The surface this nanobody covers is a patchwork of short helices, strands and loops, where acidic side chains lie beside hydrophobic ones. It belongs to a DUF5615 domain-containing protein from Halobacteria. Nothing here comes from the bench: the structures and all effects on binding are computed.

Target sequence: MRILCDQNVPAKYVAAFRDADGVTVATVEDELEHDTADAEIAAHAERNQWVVFTNDEDFFVAGGNHGLLLFDQIEDPQPGDIVQAAQQINEVYANPSEIVESIPGNWV

Starting nanobody: QVQLVETGGGSVQAGDSLTLSCAASERIDSFRVMGWYRQVPGKEREPVAALRWRDDRTNYADSVEGRFTISRDNAKNTMYLRMSSLKPEDTAVYYCAALVRVDEHDLKGYWGQGTQVTVSS

Predicted complex (target, then binder):
């Protein structure tokens, strides 16, 4: 699974994805300019088959046909639960662009 | 499961107005974000308009800004896209979509079946 972390994703989640089996992770800062608009991030994700990982629900309507993993910053979920949920979702979805899920959600 | 049903599509002339409706099978006060997308065959789906449920903030694609208005009527469980000053390049299948909180921990995305809008010159 190819995961693109939005600018606001805490470093602990990026680090957990980097350590995870079967996950390729990048940040928007690695791929694009600092002030890139959400619509351009979404278009980049579609072109490069990234699943966007973010706390920003507005990515659901930002454009592009890309997968979306949403987390709740206020709940401050455990990084291990985030990775486990993403890995389980990857087992269920044949097409990553169809993913729209909250994690950890009910996956853990 | 939430079902979204678009209505109000049709064939019109350039410069006309048209209002699309999106009826939800469940209460829309659990919605978090909704939007309208459009797709021309052979092209990528593009965003048209979005509405954030909590504060009614709206966003529009540059190509429709000032011509289209997204709105909602919670009492009718219905969302709208009012389209004015229509152009031939607005011809597409229009989809409504919603991100919905389905329980304490889960959000789910739902998509309508689409409605055709055709604008003749």
């Amino acid at each position: 699974m190819r995961i693109l972390c939005d600018q606001n994703v805490p470093a602990k989640y990026v680090a957990a994805f980097r350590d995870a089996d079967g996950v390729t992770v990048a940040t928007v800062e690695d791929e694009l300019e600092h002030d890139t608009a959400d619509a351009e991030i979404a278009a980049h994700a579609e072109r490069n088959q990234w699943v966007v990982f973010t706390n920003d629900e507005d990515f659901f309507v930002a454009g592009g046909n890309h997968g979306l993993l949403l987390f709740d910053q206020i709940e401050d979920p455990q990084p291990g639960d985030i990775v486990q949920a993403a890995q389980q979702i990857n087992e269920v979805y044949a097409n990553p662009s169809e993913i729209v899920e909250s994690i950890p959600g009910n996956w853990v | 499961q939430v079902q979204l049903v678009e209505t109000g599509g049709g064939s019109v002339q350039a410069g006309d107005s048209l209002t699309l409706s999106c009826a939800a099978s469940e209460r829309i006060d659990s919605f978090r974000v909704m939007g309208w997308y459009r797709q021309v065959p052979g092209k990528e789906r593009e965003p048209v308009a979005a509405l954030r449920w909590r504060d009614d903030r709206t966003n529009y694609a540059d190509s429709v800004e000032g011509r289209f208005t997204i709105s909602r009527d919670n009492a009718k469980n219905t969302m709208y896209l009012r389209m004015s000053s229509l152009k031939p390049e607005d011809t597409a299948v229009y989809y409504c979509a919603a991100l919905v909180r389905v329980d304490e921990h889960d959000l789910k995305g739902y998509w309508g079946q689409g409605t055709q809008v055709t604008v003749s010159s």

Numbering runs sequentially along each chain, without an antibody scheme. At the outset, the nanobody's framework and its CDR1 and CDR2 loops meet the target around E57 to N65, while CDR3 reaches from target F60 to S102 and N106. Every change is to the binder, and each trial is compared with the best design so far, called the reference.

Problem. Binder V33 in CDR1 rests on target E57 and V61, and R52 in CDR2 forms a salt bridge with target D58. H105 in CDR3 lies against target G105, its backbone hydrogen-bonded to target S102. What follows from V33->I, R52->K and H105->R?

Solution. Predicted affinity rises, and this becomes the reference. K52 and R105 preserve the old contacts, while I33 also reaches target F60. Elsewhere, binder E44 gains a salt bridge with target R47, R45 a backbone bond with target G64, and K108 a contact with target E101. Isoleucine's extra carbon plausibly improves hydrophobic packing, though no change is tested alone.

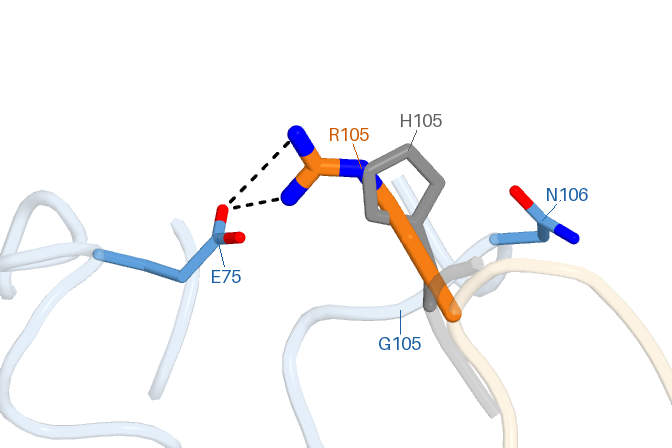
H105->R near target E75, G105 and N106, with the old side chain gray, the new one orange and target residues blue. In every panel, a dashed line is a polar contact in that particular model; only those that persist from model to model count as bonds in the text.

Problem. Binder S30 in CDR1 has no lasting contact, while D106 in CDR3 hydrogen-bonds to the backbone and side chain of target N106. How do S30->N and D106->N fare?

Solution. The calculation favors the pair, and both are carried forward. N30 stays clear of the target. Binder N106 keeps those bonds and adds packing on target G105, although R105 loses its bond to target S102 and L107 leaves target E57. A neutral amide may suit this acidic target better than a carboxylate.

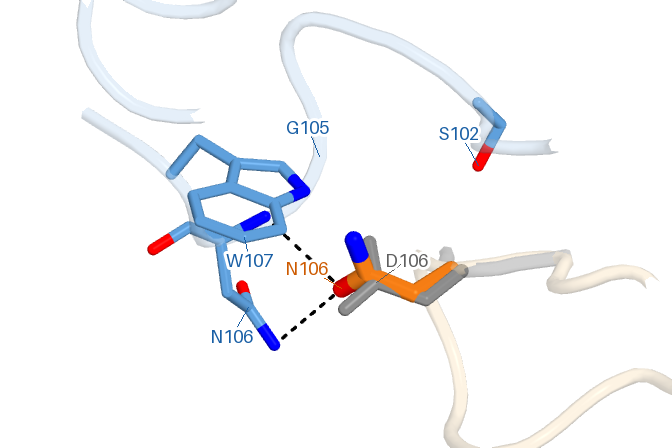
D106->N beside target S102, G105, N106 and W107.

Problem. Binder R105 now lies along target G105 and N106, bonding to the G105 backbone. G109, also in CDR3, pairs backbone to backbone with target V100. What happens with R105->K and G109->E?

Solution. Predicted affinity falls sharply, and no reliable binding mode emerges. Lysine retains the positive charge, so suspicion leans toward putting a glutamate near target E101, but that is inference.

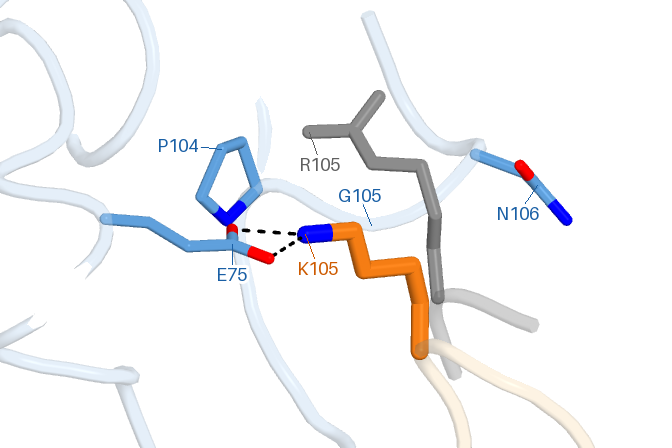
R105->K with target E75, P104, G105 and N106.

Problem. Take the same loop-contacting R105 and strand-pairing G109, plus binder Y110, which grazes target F60. What about R105->F, G109->D and Y110->W?

Solution. The set is predicted to be strongly deleterious, leaving the nanobody's placement uncertain. Another acid at 109 may be responsible, as may either new aromatic ring.

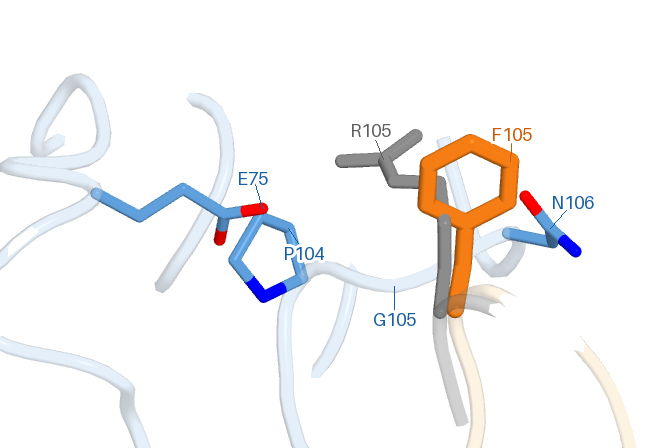
R105->F, overlaid on the reference pose, near target E75, G105 and N106.

Problem. Binder I33 sits against target E57 and F60, and R105 against target G105 and N106. Where do I33->V and R105->L lead?

Solution. The calculation disfavors them. V33 touches only target F60, and L105 keeps the packing but not the hydrogen bond, which its side chain could not supply. The salt bridge from binder E44 to target R47 also disappears. These small losses probably add up.

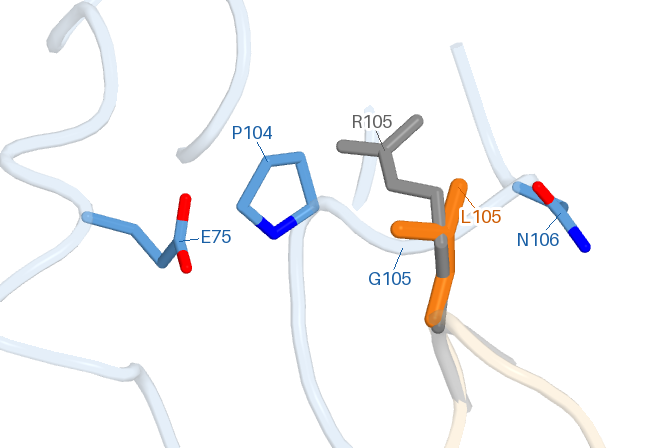
R105->L alongside target E75, P104, G105 and N106.

Problem. Binder D103 in CDR3 hydrogen-bonds to target N106, which R105 also covers along with target G105. What is the effect of D103->G and R105->H?

Solution. Predicted affinity falls. G103 makes no lasting contact, H105 only brushes the target, and binder N106 loses a bond to target N106. A shorter side chain at 105 and a flexible glycine may together loosen this part of CDR3.

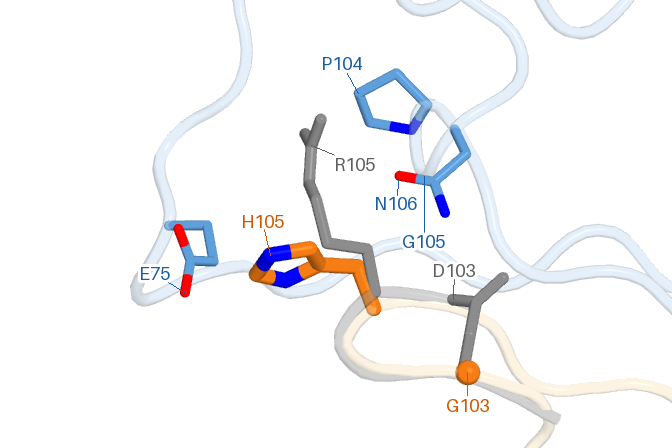
D103->G and R105->H near target P104, G105 and N106.

Problem. Binder R32 in CDR1 forms a salt bridge with target E57, and L99 in CDR3 nestles among target E57, F60 and L70. How does the complex respond to R32->K and L99->V?

Solution. Both look conservative, yet predicted affinity drops steeply and the model cannot settle on a pose. Lysine could still pair with an acid, whereas the shorter, branched valine may fail to fill leucine's space.

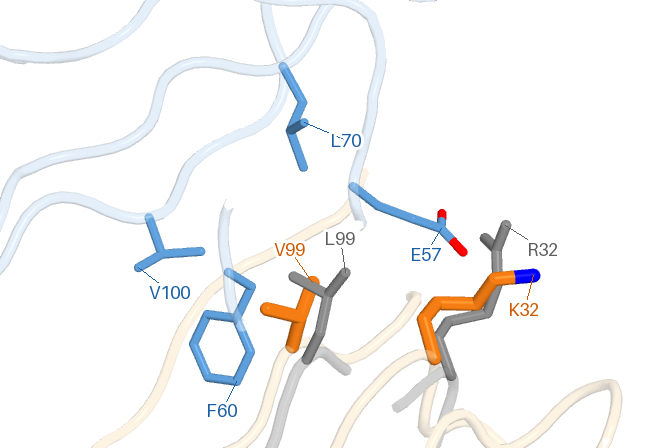
R32->K and L99->V with target E57, F60, L70 and V100.

Problem. Binder K108 in CDR3 lies against target E101 in a salt bridge, and R105 contacts target G105 and N106. What do R105->Y and K108->D do?

Solution. They are heavily disfavored by the calculation. Y105 merely skims target S102 and G105, and D108 skims target V100. Binder R45 and D103 lose hydrogen bonds too. Turning attraction to target E101 into repulsion is a likely contributor.

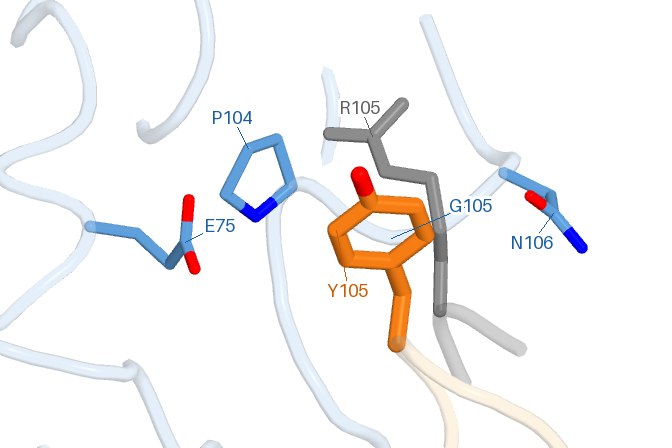
R105->Y near target E75, P104, G105 and N106.

Problem. Binder D103, R105 and N106 all contact target N106, and the latter two also cover target G105. What comes of D103->P, R105->V and N106->Q?

Solution. The combination is predicted to be deleterious. Q106 hydrogen-bonds to target E101 and N106, but P103 and V105 hardly reach the target. The new bond apparently cannot repay the lost packing on the target's loop.

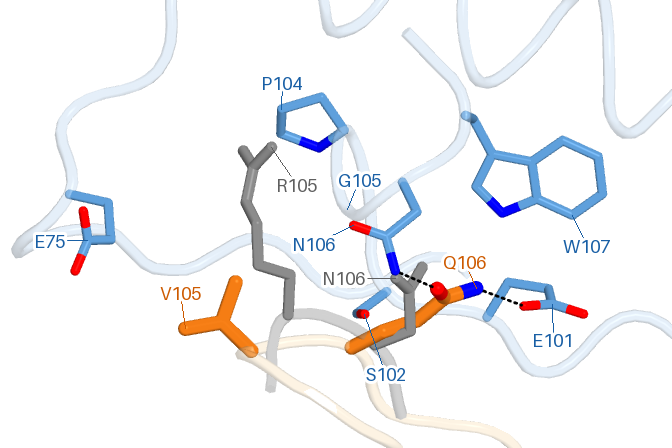
R105->V and N106->Q among target E101, S102, G105 and N106.

Problem. Binder A97, at the base of CDR3, touches target F60, while K108 pairs with target E101. How are A97->K and K108->Q received?

Solution. Predicted affinity falls a long way, with no dependable pose. A long, charged side chain probably fits poorly where alanine's methyl meets the ring, and glutamine cannot form the salt bridge. Either could explain it.

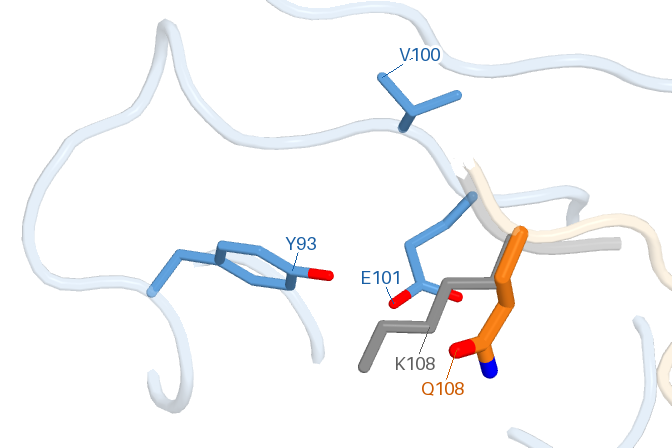
K108->Q, overlaid on the reference pose, beside target Y93, V100 and E101.

Problem. Binder L99 fills the space by target E57, F60 and L70, and Y110 lightly touches target F60. What results from L99->W and Y110->L?

Solution. The calculation strongly disfavors this pair and finds no convincing complex. Since valine at 99 also accompanied a steep loss, that site may demand a particular size as well as hydrophobicity.

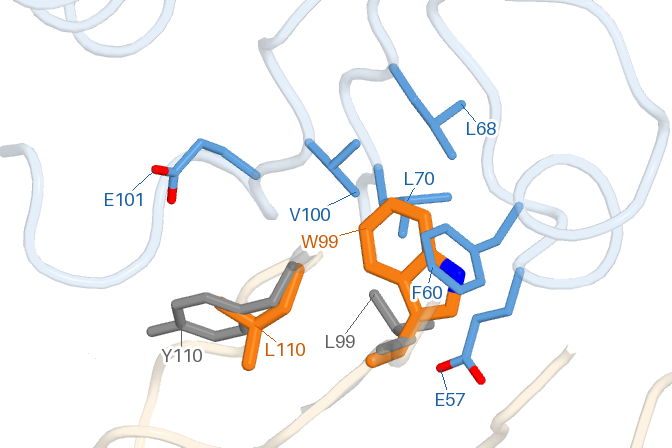
L99->W and Y110->L, overlaid on the reference pose, with target E57, F60, L70 and V100.

Problem. Binder I33 contacts target E57 and F60, G109 bonds to the backbone of target V100, and Y110 grazes target F60. What should we expect from I33->V, G109->P and Y110->L?

Solution. A large fall in predicted affinity. V33 touches target E57, F60 and V61, so its packing seems intact, but L110 loses contact and binder E44 parts from target R47. P109 rests on target F60 and V100 without the backbone bond. Proline has no amide hydrogen to donate, which may undo the strand pairing.

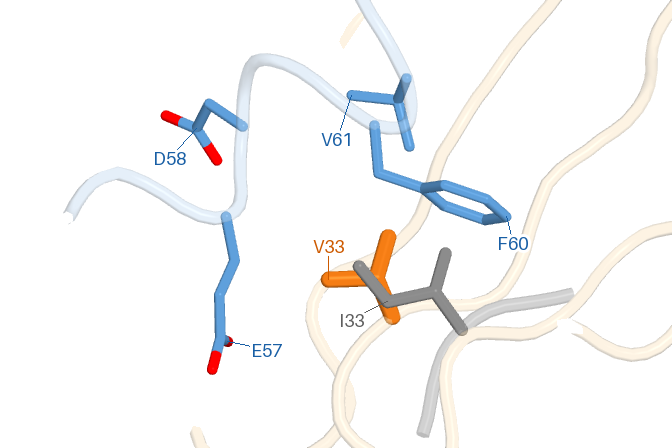
I33->V against target E57, D58, F60 and V61.

Problem. Binder N106 hydrogen-bonds to target N106, and G109 to target V100. Which way do N106->D and G109->I move the prediction?

Solution. They are predicted to be roughly neutral, and the reference stands. The nanobody adopts a different pose, with I109 along target V100, E101 and S102, and D106 just brushing target D72. New packing may offset the lost bonds, but this does not show that isoleucine fits the original pose.

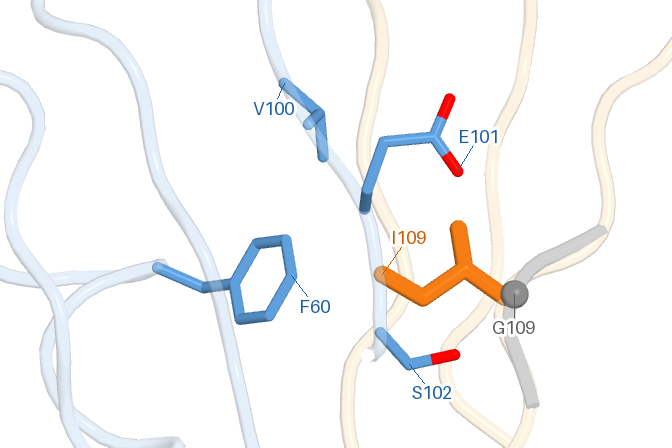
G109->I with target F60, V100, E101 and S102, the old binder overlaid on the new pose.

Problem. Binder L99 lies against target E57, F60 and L70, D103 bonds to target N106, and G109 to target V100. How do L99->W, D103->T and G109->A perform?

Solution. Predicted affinity plunges, and the binding mode is unresolved. Tryptophan at 99 again coincides with this outcome, suggesting crowding, though the other changes may contribute.

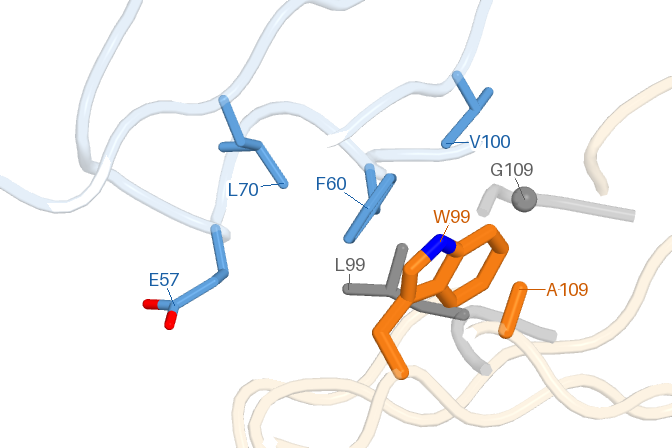
L99->W and G109->A near target E57, F60, L70 and V100.

Problem. Binder W53 in CDR2 makes no persistent contact, and D103 hydrogen-bonds to target N106. What is the verdict on W53->L and D103->S?

Solution. The pair is predicted to be beneficial and enters the reference. L53 remains off the target and S103 only grazes target N106, while binder R105 regains its backbone bond to target S102. The contacts do not fully explain the gain. Shedding an acid might help, but glycine, proline and threonine did that too, in disfavored combinations.

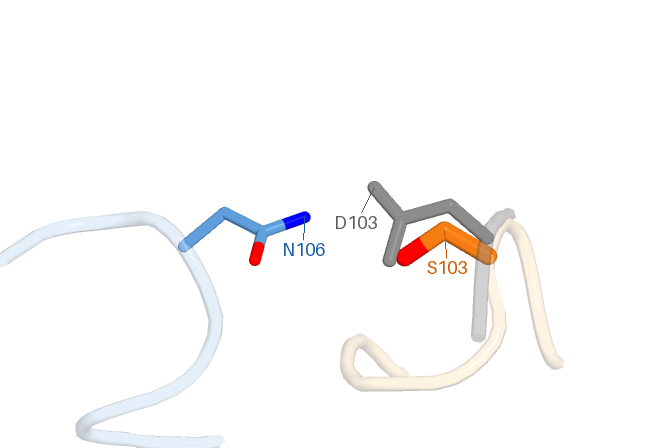
D103->S next to target N106.

Problem. Binder I33 and L99 both press on target E57 and F60, with L99 also reaching target L70. What happens under I33->D and L99->Y?

Solution. These are predicted to be severely deleterious, and no trustworthy pose remains. Aspartate would put negative charge beside target E57 and a hydrophobic ring, while tyrosine probably overfills leucine's place.

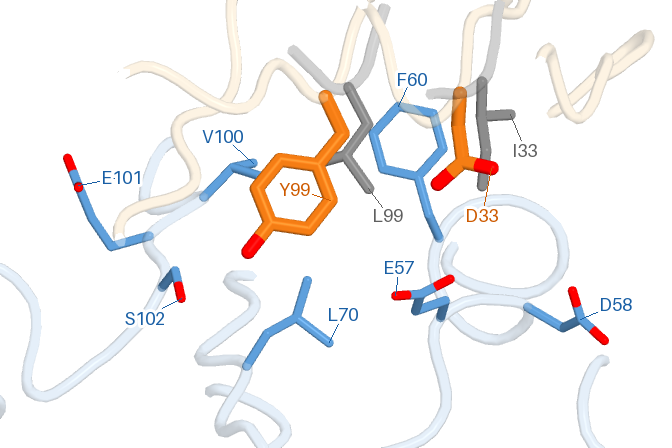
I33->D and L99->Y amid target E57, D58, F60 and L70.

Problem. Binder R32 holds its salt bridge to target E57, and Y110 skims target F60. What do R32->L and Y110->F bring?

Solution. Predicted affinity is essentially unchanged, so the reference is kept. L32 scarcely meets target E57, and F110 skims target F60 as tyrosine did. The salt bridge seems dispensable, which points toward L99->V as the trouble in its earlier pairing with R32->K.

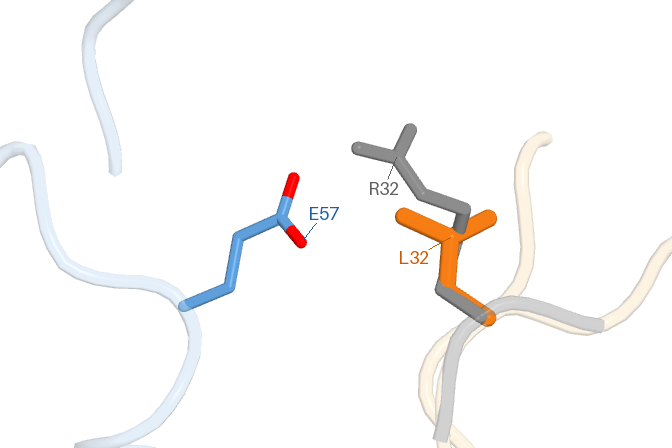
R32->L beside target E57.

The best design overall comes from trial 15 and carries S30->N, V33->I, R52->K, W53->L, D103->S, H105->R and D106->N. The calculation favors it greatly over the start and models its interface with confidence.

Final nanobody: QVQLVETGGGSVQAGDSLTLSCAASERIDNFRIMGWYRQVPGKEREPVAALKLRDDRTNYADSVEGRFTISRDNAKNTMYLRMSSLKPEDTAVYYCAALVRVSERNLKGYWGQGTQVTVSS

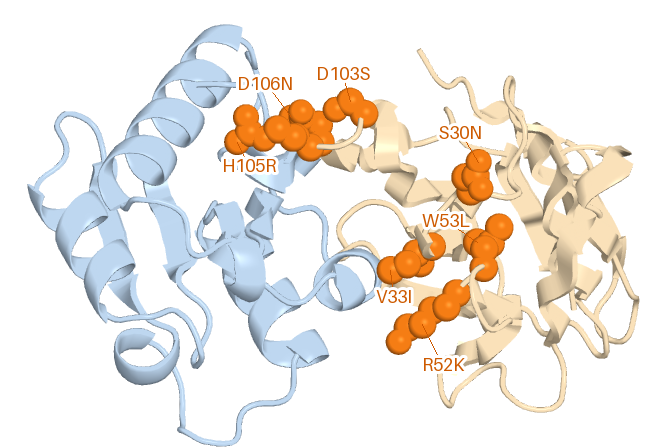
The final complex, with the target pale blue, the binder pale orange and side chains that differ from the start as orange spheres.

Because changes always came in groups, the lessons are inferences. The predictions favor a snug hydrophobic cover over target F60, V61 and L70: isoleucine at binder 33, alanine at 97 and above all leucine at 99, supported by framework Y37. Around it they favor complementary charges, with binder K52 facing target D58, K108 facing target E101 and E44 facing target R47. The charge at binder 32 appears optional.

Along the target's strand and the loop after it, the predictions favor backbone pairing from binder L107 and G109 to target S102 and V100, with arginine at binder 105 and asparagine at 106 against target G105 and N106. Serine is acceptable at binder 103. They disfavor combinations that shrink or enlarge L99, replace R105, remove the charge of K108, put proline at 109, or bring acids to binder 33, 108 or 109, near the target's own.